Design review of a nanobody against an MPN domain-containing protein

Target, an MPN domain-containing protein or one domain of it: MAPESPPEDGPVLRVPAEIRDAILERARAGEPEEICGVFGGTFDPEESRVQSQYPADNVADTPRTRYRIDPEAQLEIFDRLEARGESIVGFYHSHPAGPPHPSETDAAAAAWPDRSYLIVSLEPRVVGSWRWRTTDDGDDGVDGDDTTDGDRAAETGHDGTFERERLVLE

Starting nanobody: EVQLVESGGGLVQAGGSLRLSCAASGSDLSINSNRWYRQAPGKQRELVASIYKEGFTIYVDSVKGRFTISRDNAENTLYLQMNSLKPEDTAVYYCWDRDRARGGATYWGQGTQVTVSS

Modelled complex:
């Protein structure tokens, strides 16, 4: 199912063209496995700006169809972007053979409200981005993608939805 | 002056539970990043869990599913609920605070001993 075009008055992610191009090149070089990483920059629930990207090793058990960032590596990336005065804007990963939109696996794993999830599909070659939106306004109960203690809610993956956002290349 | 005071450590049998507390003064945990670290005898201090200012959490694999990091912003206290404890969890546990109001300066507590008997 092809995703709908993002609404003109919806959320925005601004990405330098050189960062998008580097991610595409990495995605091709990484076939048939998914690549992943983190975006740093200026976060806003409606208009974020990417200033830097941080590639991460995909340590998933099934890397052709899933991605996972090692927890210590993820914290090291967060320390680095914070030291540069940046906020966590979001994450990216590739779908070498997957759909040009978030999968049910992506929805089940999403745990960072309002952050951007950029997906690079290679077949077809499409770049899109989505915000993870939750219906729960209690942020204290939101875990990163690695918790199992909320297993019944996390098992369903239905505490939120991906909202398509406009990707603006600069 | 920032002070972090850990409590709740002790001796417990394998399979048991403990809840560690870290009471903070001079630093507002609700806007900060906080972590628990641990150090076993003769080992380097290692990360256990982290909670970010928006409430996002990260756990190392060895504790995931057994430990829960949390924060009570009204009491300005960081917690670590430790379930299904194993002898390899034996260590001194330290809380850690990155204080954004002080330019990202970091502070450590003095630690609380956790000993898990087999």

The site centres on a target helix that presents hydrophobic Pro71, Leu75 and Phe78 beside acidic Asp79 and Glu82, with the target's Trp112, Pro113 and Arg115 nearby. The nanobody initially covers the hydrophobic surfaces mainly with CDR2 and meets the acids with Arg35 in CDR1 and Arg98 and Arg100 in CDR3. Numbering is sequential along each chain, without an antibody scheme.

All structures and binding effects here are predictions, not experimental findings. Each step alters the parent, the best nanobody so far.

Step 1 puts asparagine in place of both Tyr52 and Ile58 in CDR2, and the variant ranks far lower. The parent's Ile58 rests against target Pro71, Gln74, Leu75 and Phe78, while Tyr52 only grazes target Glu82. No reliable binding pose emerges, plausibly because asparagine covers the hydrophobic patch poorly, though either replacement could be responsible.

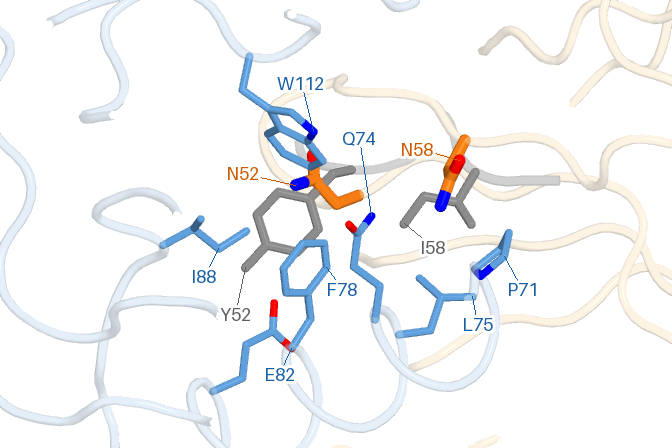
Asparagine in place of Tyr52 and Ile58, with old side chains gray, new ones orange and target residues, including Leu75, Phe78 and Glu82, blue. Dashes in these pictures mark polar contacts in a single prediction; the text follows the consensus of the predictions, so the two can differ.

Step 2, valine in place of Thr57 in CDR2, ranks about the same. Threonine has no lasting contact, whereas the similarly sized valine touches target Asp143 and Gly144 without evident benefit. The parent stays.

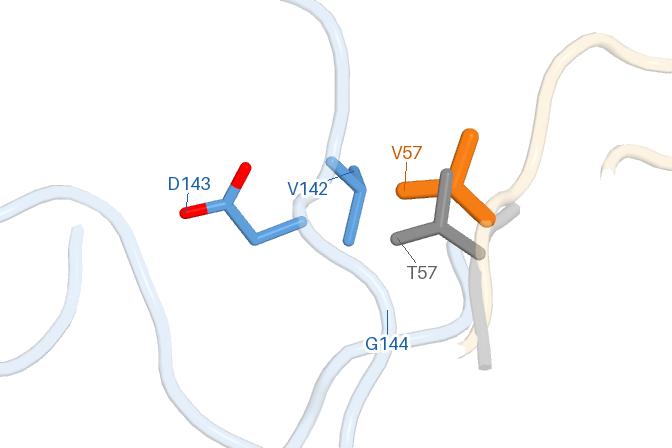
Valine in place of Thr57, with target Val142, Asp143 and Gly144.

Step 3 combines aspartate in place of Ser50 with tyrosine in place of Phe56, both in CDR2, and predicted binding is essentially unchanged. Position 50 still meets target Leu75. Tyrosine keeps the ring contacts with target Trp112 and Pro113 and adds hydrogen bonds to the target's Arg115 and Pro113 backbone. However, the nanobody moves and its Ile58 leaves target Gln74, so gains and losses may cancel. Neither replacement is kept.

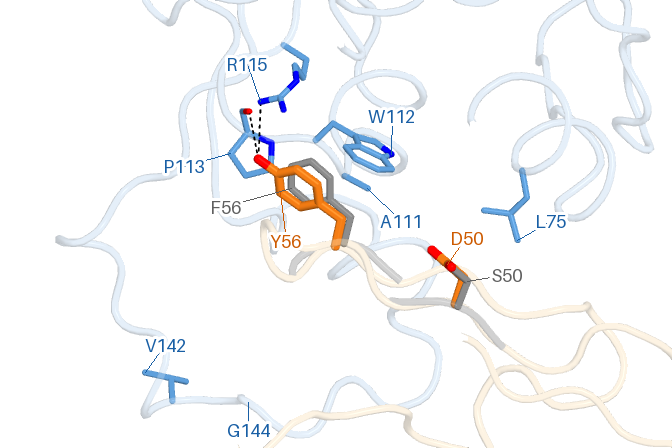
Aspartate in place of Ser50 and tyrosine in place of Phe56, with target Leu75, Trp112, Pro113 and Arg115.

With threonine in place of Arg98, step 4 ranks about level with the parent and is not adopted. Salt bridges to target Asp79 and Glu82 disappear, and threonine finds no steady partner. In the adjusted pose, binder Tyr52 hydrogen-bonds to target Glu82, while binder Glu54 loses its bridge to target Arg115. Arg98 appears dispensable here, perhaps because other arginines serve the same acids.

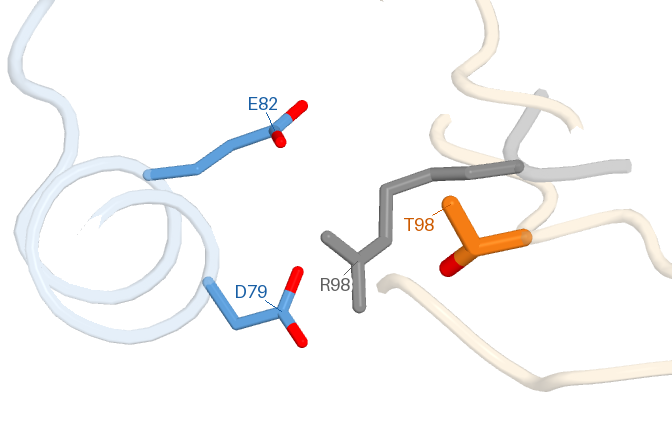
Threonine in place of Arg98, with target Asp79 and Glu82.

Step 5 puts tryptophan in place of both Phe56 and Ile58 and is predicted to bind far worse. The original residues cover the target's Trp112 patch and helix, respectively, and the variant cannot be placed with confidence. One or both larger rings may crowd the interface.

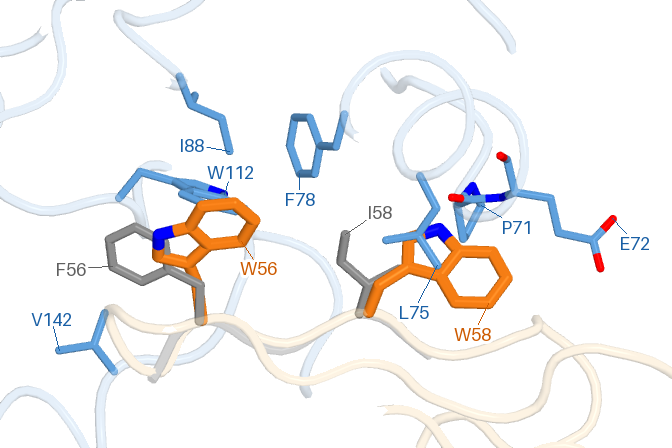
Tryptophan in place of Phe56 and Ile58, overlaid on the parent's pose with target Leu75, Phe78 and Trp112.

Step 6 puts arginine in place of Lys53 in CDR2 and outperforms the parent in silico. Lysine has no steady partner, but arginine forms a salt bridge with target Glu82, which also gains a hydrogen bond from binder Tyr52. Since the charge is unchanged, arginine's longer reach and broader hydrogen-bonding group probably explain the gain. This design becomes the parent.

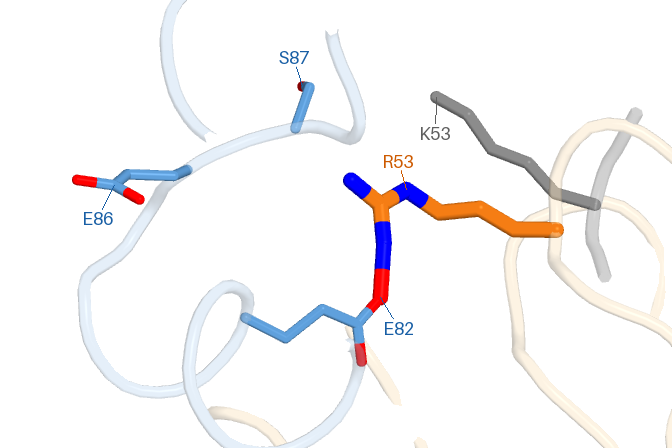
Arginine in place of Lys53, with target Glu82, Glu86 and Ser87.

In step 7, lysine in place of Ser50 and serine in place of Tyr52 are together expected to hurt greatly. The parent's Ser50 lies against target Leu75, and its Tyr52 contacts target Phe78, Glu82 and Ile88. The variant has no dependable pose. A long, charged chain beside leucine could be at fault, as could the space left by the ring.

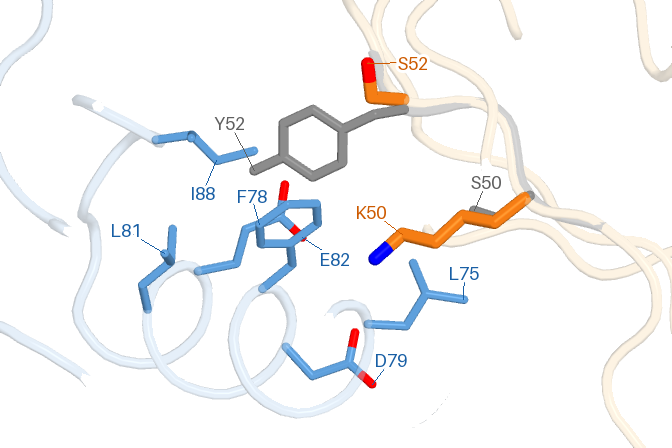
Lysine in place of Ser50 and serine in place of Tyr52, overlaid on the parent's pose with target Leu75, Phe78 and Glu82.

Step 8, asparagine in place of Ser33 in CDR1 and alanine in place of Arg98, ranks lower. Asparagine turns a glancing contact with target Glu82 into a hydrogen bond, but alanine gives up the bridges to target Asp79 and Glu82, and the pose changes. Because losing Arg98 is tolerated in step 4, those bridges may not be the whole explanation.

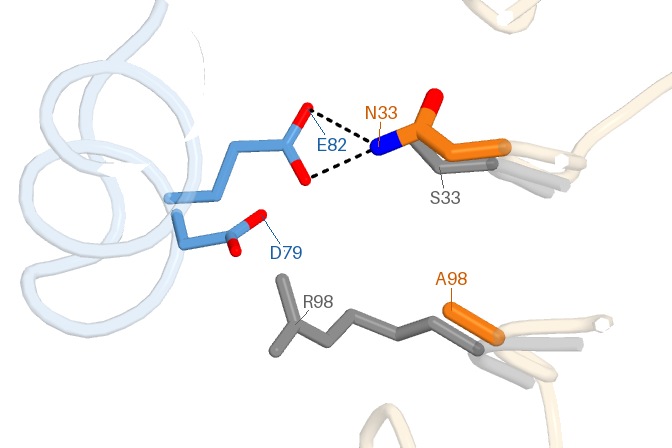
Asparagine in place of Ser33 and alanine in place of Arg98, with target Asp79 and Glu82.

Step 9 brings glutamate in place of Arg35 and glutamine in place of Arg53, and is expected to give a much weaker binder. The arginines pair with target Asp79 and Glu82, respectively, and the variant yields no convincing complex. Removing both positive charges while facing an acid with another acid probably disfavors binding.

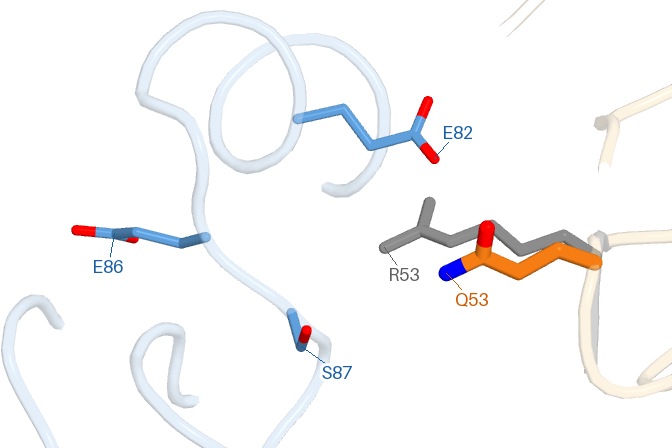
Glutamine in place of Arg53, overlaid on the parent's pose with target Glu82, Glu86 and Ser87.

Step 10, threonine in place of Ser33 and leucine in place of Arg98, underperforms badly in silico. The parent's serine brushes target Glu82, and its arginine bridges target Asp79 and Glu82; the variant's placement is uncertain. Hydrophobic leucine may suit those acids poorly, or branched threonine may fit poorly at position 33.

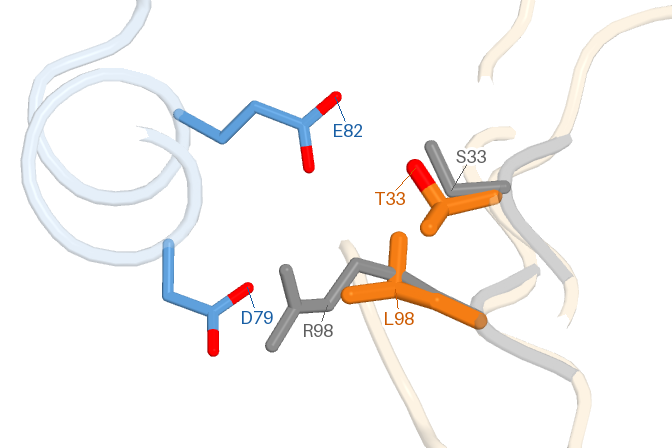
Threonine in place of Ser33 and leucine in place of Arg98, overlaid on the parent's pose with target Asp79 and Glu82.

Step 11 puts tryptophan in place of Phe56 and proline in place of Thr57, and is predicted to bind better. Where phenylalanine lies on target Trp112, Pro113 and Arg115, tryptophan contacts target Ala111, Pro113, Thr134 and His158, and its backbone hydrogen-bonds to that of Ala111. Proline, like threonine, makes no steady contact but may stiffen the loop.

As the nanobody resettles, its Tyr52 reaches target Leu75 and its Glu54 rests on target Trp112 and Arg115. The bonds from binder Tyr52 and Arg53 to target Glu82 are lost, as is the contact of binder Ile58 with target Gln74. Both replacements carry forward, and neither can be credited alone.

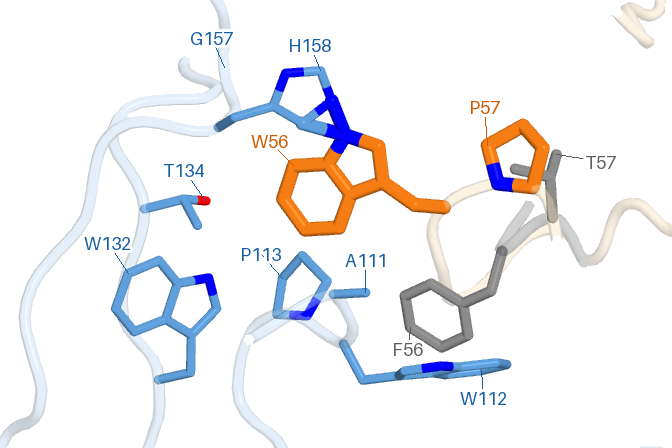
Tryptophan in place of Phe56 and proline in place of Thr57, with target Ala111, Pro113, Thr134 and His158.

With tryptophan in place of Arg35 and asparagine in place of Ser50, step 12 ranks far lower. Both parent residues touch target Leu75, and Arg35 also bridges target Asp79. No trustworthy pose results, which may reflect the lost charge pair, crowding around the leucine, or both.

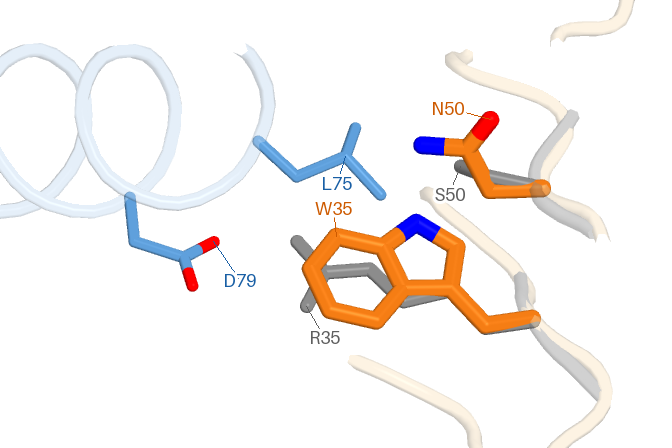
Tryptophan in place of Arg35 and asparagine in place of Ser50, overlaid on the parent's pose with target Leu75 and Asp79.

Step 13 puts tyrosine in place of Arg35 and leucine in place of Trp56, and is predicted to bind far worse. Tyrosine cannot form the salt bridge to target Asp79, and leucine offers less surface to the target's Ala111 and Pro113. The pose is again unresolved. Loss of Arg35, shared with steps 9 and 12, is the likelier cause.

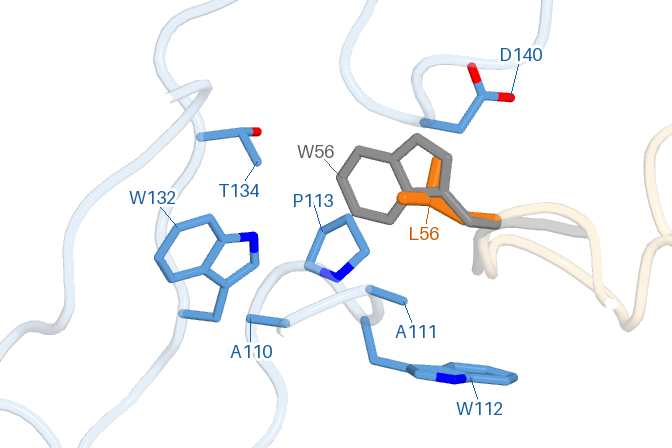
Leucine in place of Trp56, with target Ala111, Trp112, Pro113 and Thr134.

In step 14, aspartate in place of Glu54 in CDR2 is expected to hurt greatly. The shorter acid trades packing against target Trp112 and Arg115 for a salt bridge to Arg115. The nanobody shifts: its Tyr52 and Arg53 regain their bonds to target Glu82, and its Trp56 meets target Trp112. However, Tyr52 leaves target Leu75 and Phe78, and Trp56 loses its backbone bond to target Ala111. The added contacts apparently fail to repay these losses.

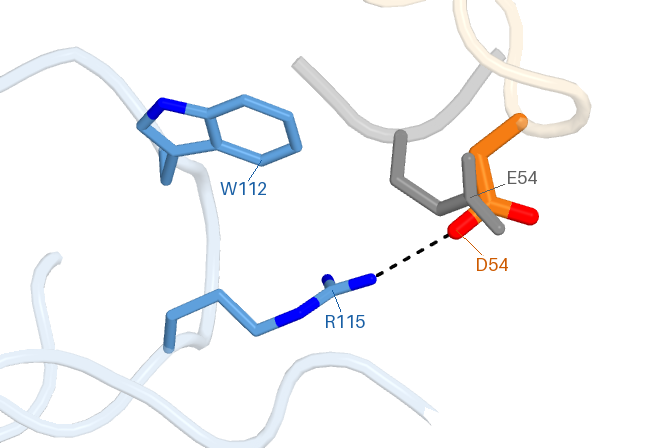
Aspartate in place of Glu54, with target Trp112 and Arg115.

Step 15, glutamate in place of Tyr52 and isoleucine in place of Trp56, ranks higher, and both replacements are kept. Glutamate retains tyrosine's contacts with target Phe78 and Trp112 but not Leu75. Isoleucine sits on target Trp112 and Pro113, giving up tryptophan's wider reach and backbone bond. In the new pose, binder Glu54 bridges target Arg115 and binder Ile58 gains contact with target Phe78. Better seating of these neighbors may explain the result, which the replaced residues' own contacts do not.

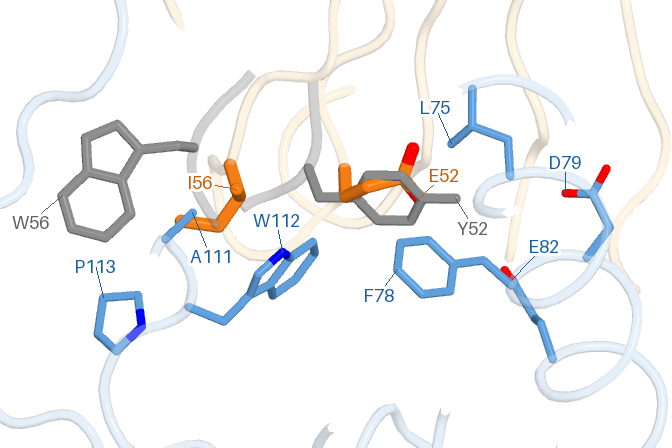
Glutamate in place of Tyr52 and isoleucine in place of Trp56, with target Phe78, Trp112 and Pro113.

The step 15 design is the best overall and ranks far higher than the start, from which it differs by Glu52, Arg53, Ile56 and Pro57.

Final nanobody: EVQLVESGGGLVQAGGSLRLSCAASGSDLSINSNRWYRQAPGKQRELVASIEREGIPIYVDSVKGRFTISRDNAENTLYLQMNSLKPEDTAVYYCWDRDRARGGATYWGQGTQVTVSS

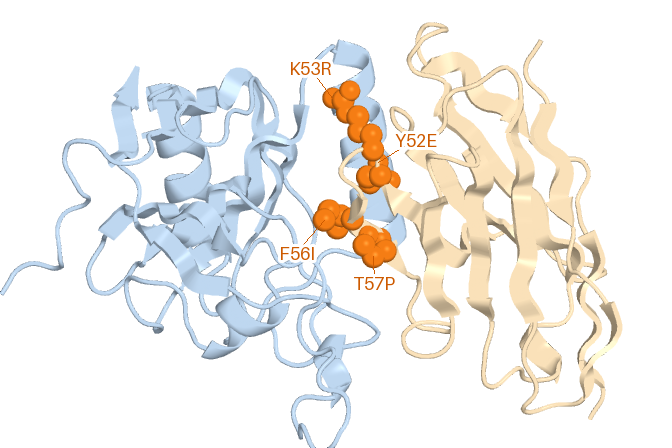
The final complex, with the target pale blue, the nanobody pale orange and side chains that differ from the start as orange spheres.

The predictions favor a binder that covers the target helix with compact side chains and meets its acids with arginine. Binder Leu47, Ser50 and Ile58 surround target Leu75, while binder Arg35 and Arg98 pair with target Asp79 and binder Arg100 with target Glu82. In the binder's framework, Asp61 pairs with target Arg68, though it is untested, like Leu47 and Arg100. Arginine at binder position 53 is expected to help when introduced, although its bridge does not persist.

Around target Trp112, the predictions favor a hydrophobic residue at binder position 56 and the full length of glutamate at 54, with the best combination joining Ile56 to Glu52 and Pro57. They argue most directly against shortening Glu54. On the less certain evidence of paired replacements, they also discourage removing Arg35, making position 58 polar or bulky, and placing lysine or asparagine at 50, asparagine or serine at 52, or a nonpolar residue at 98 alongside a change at 33.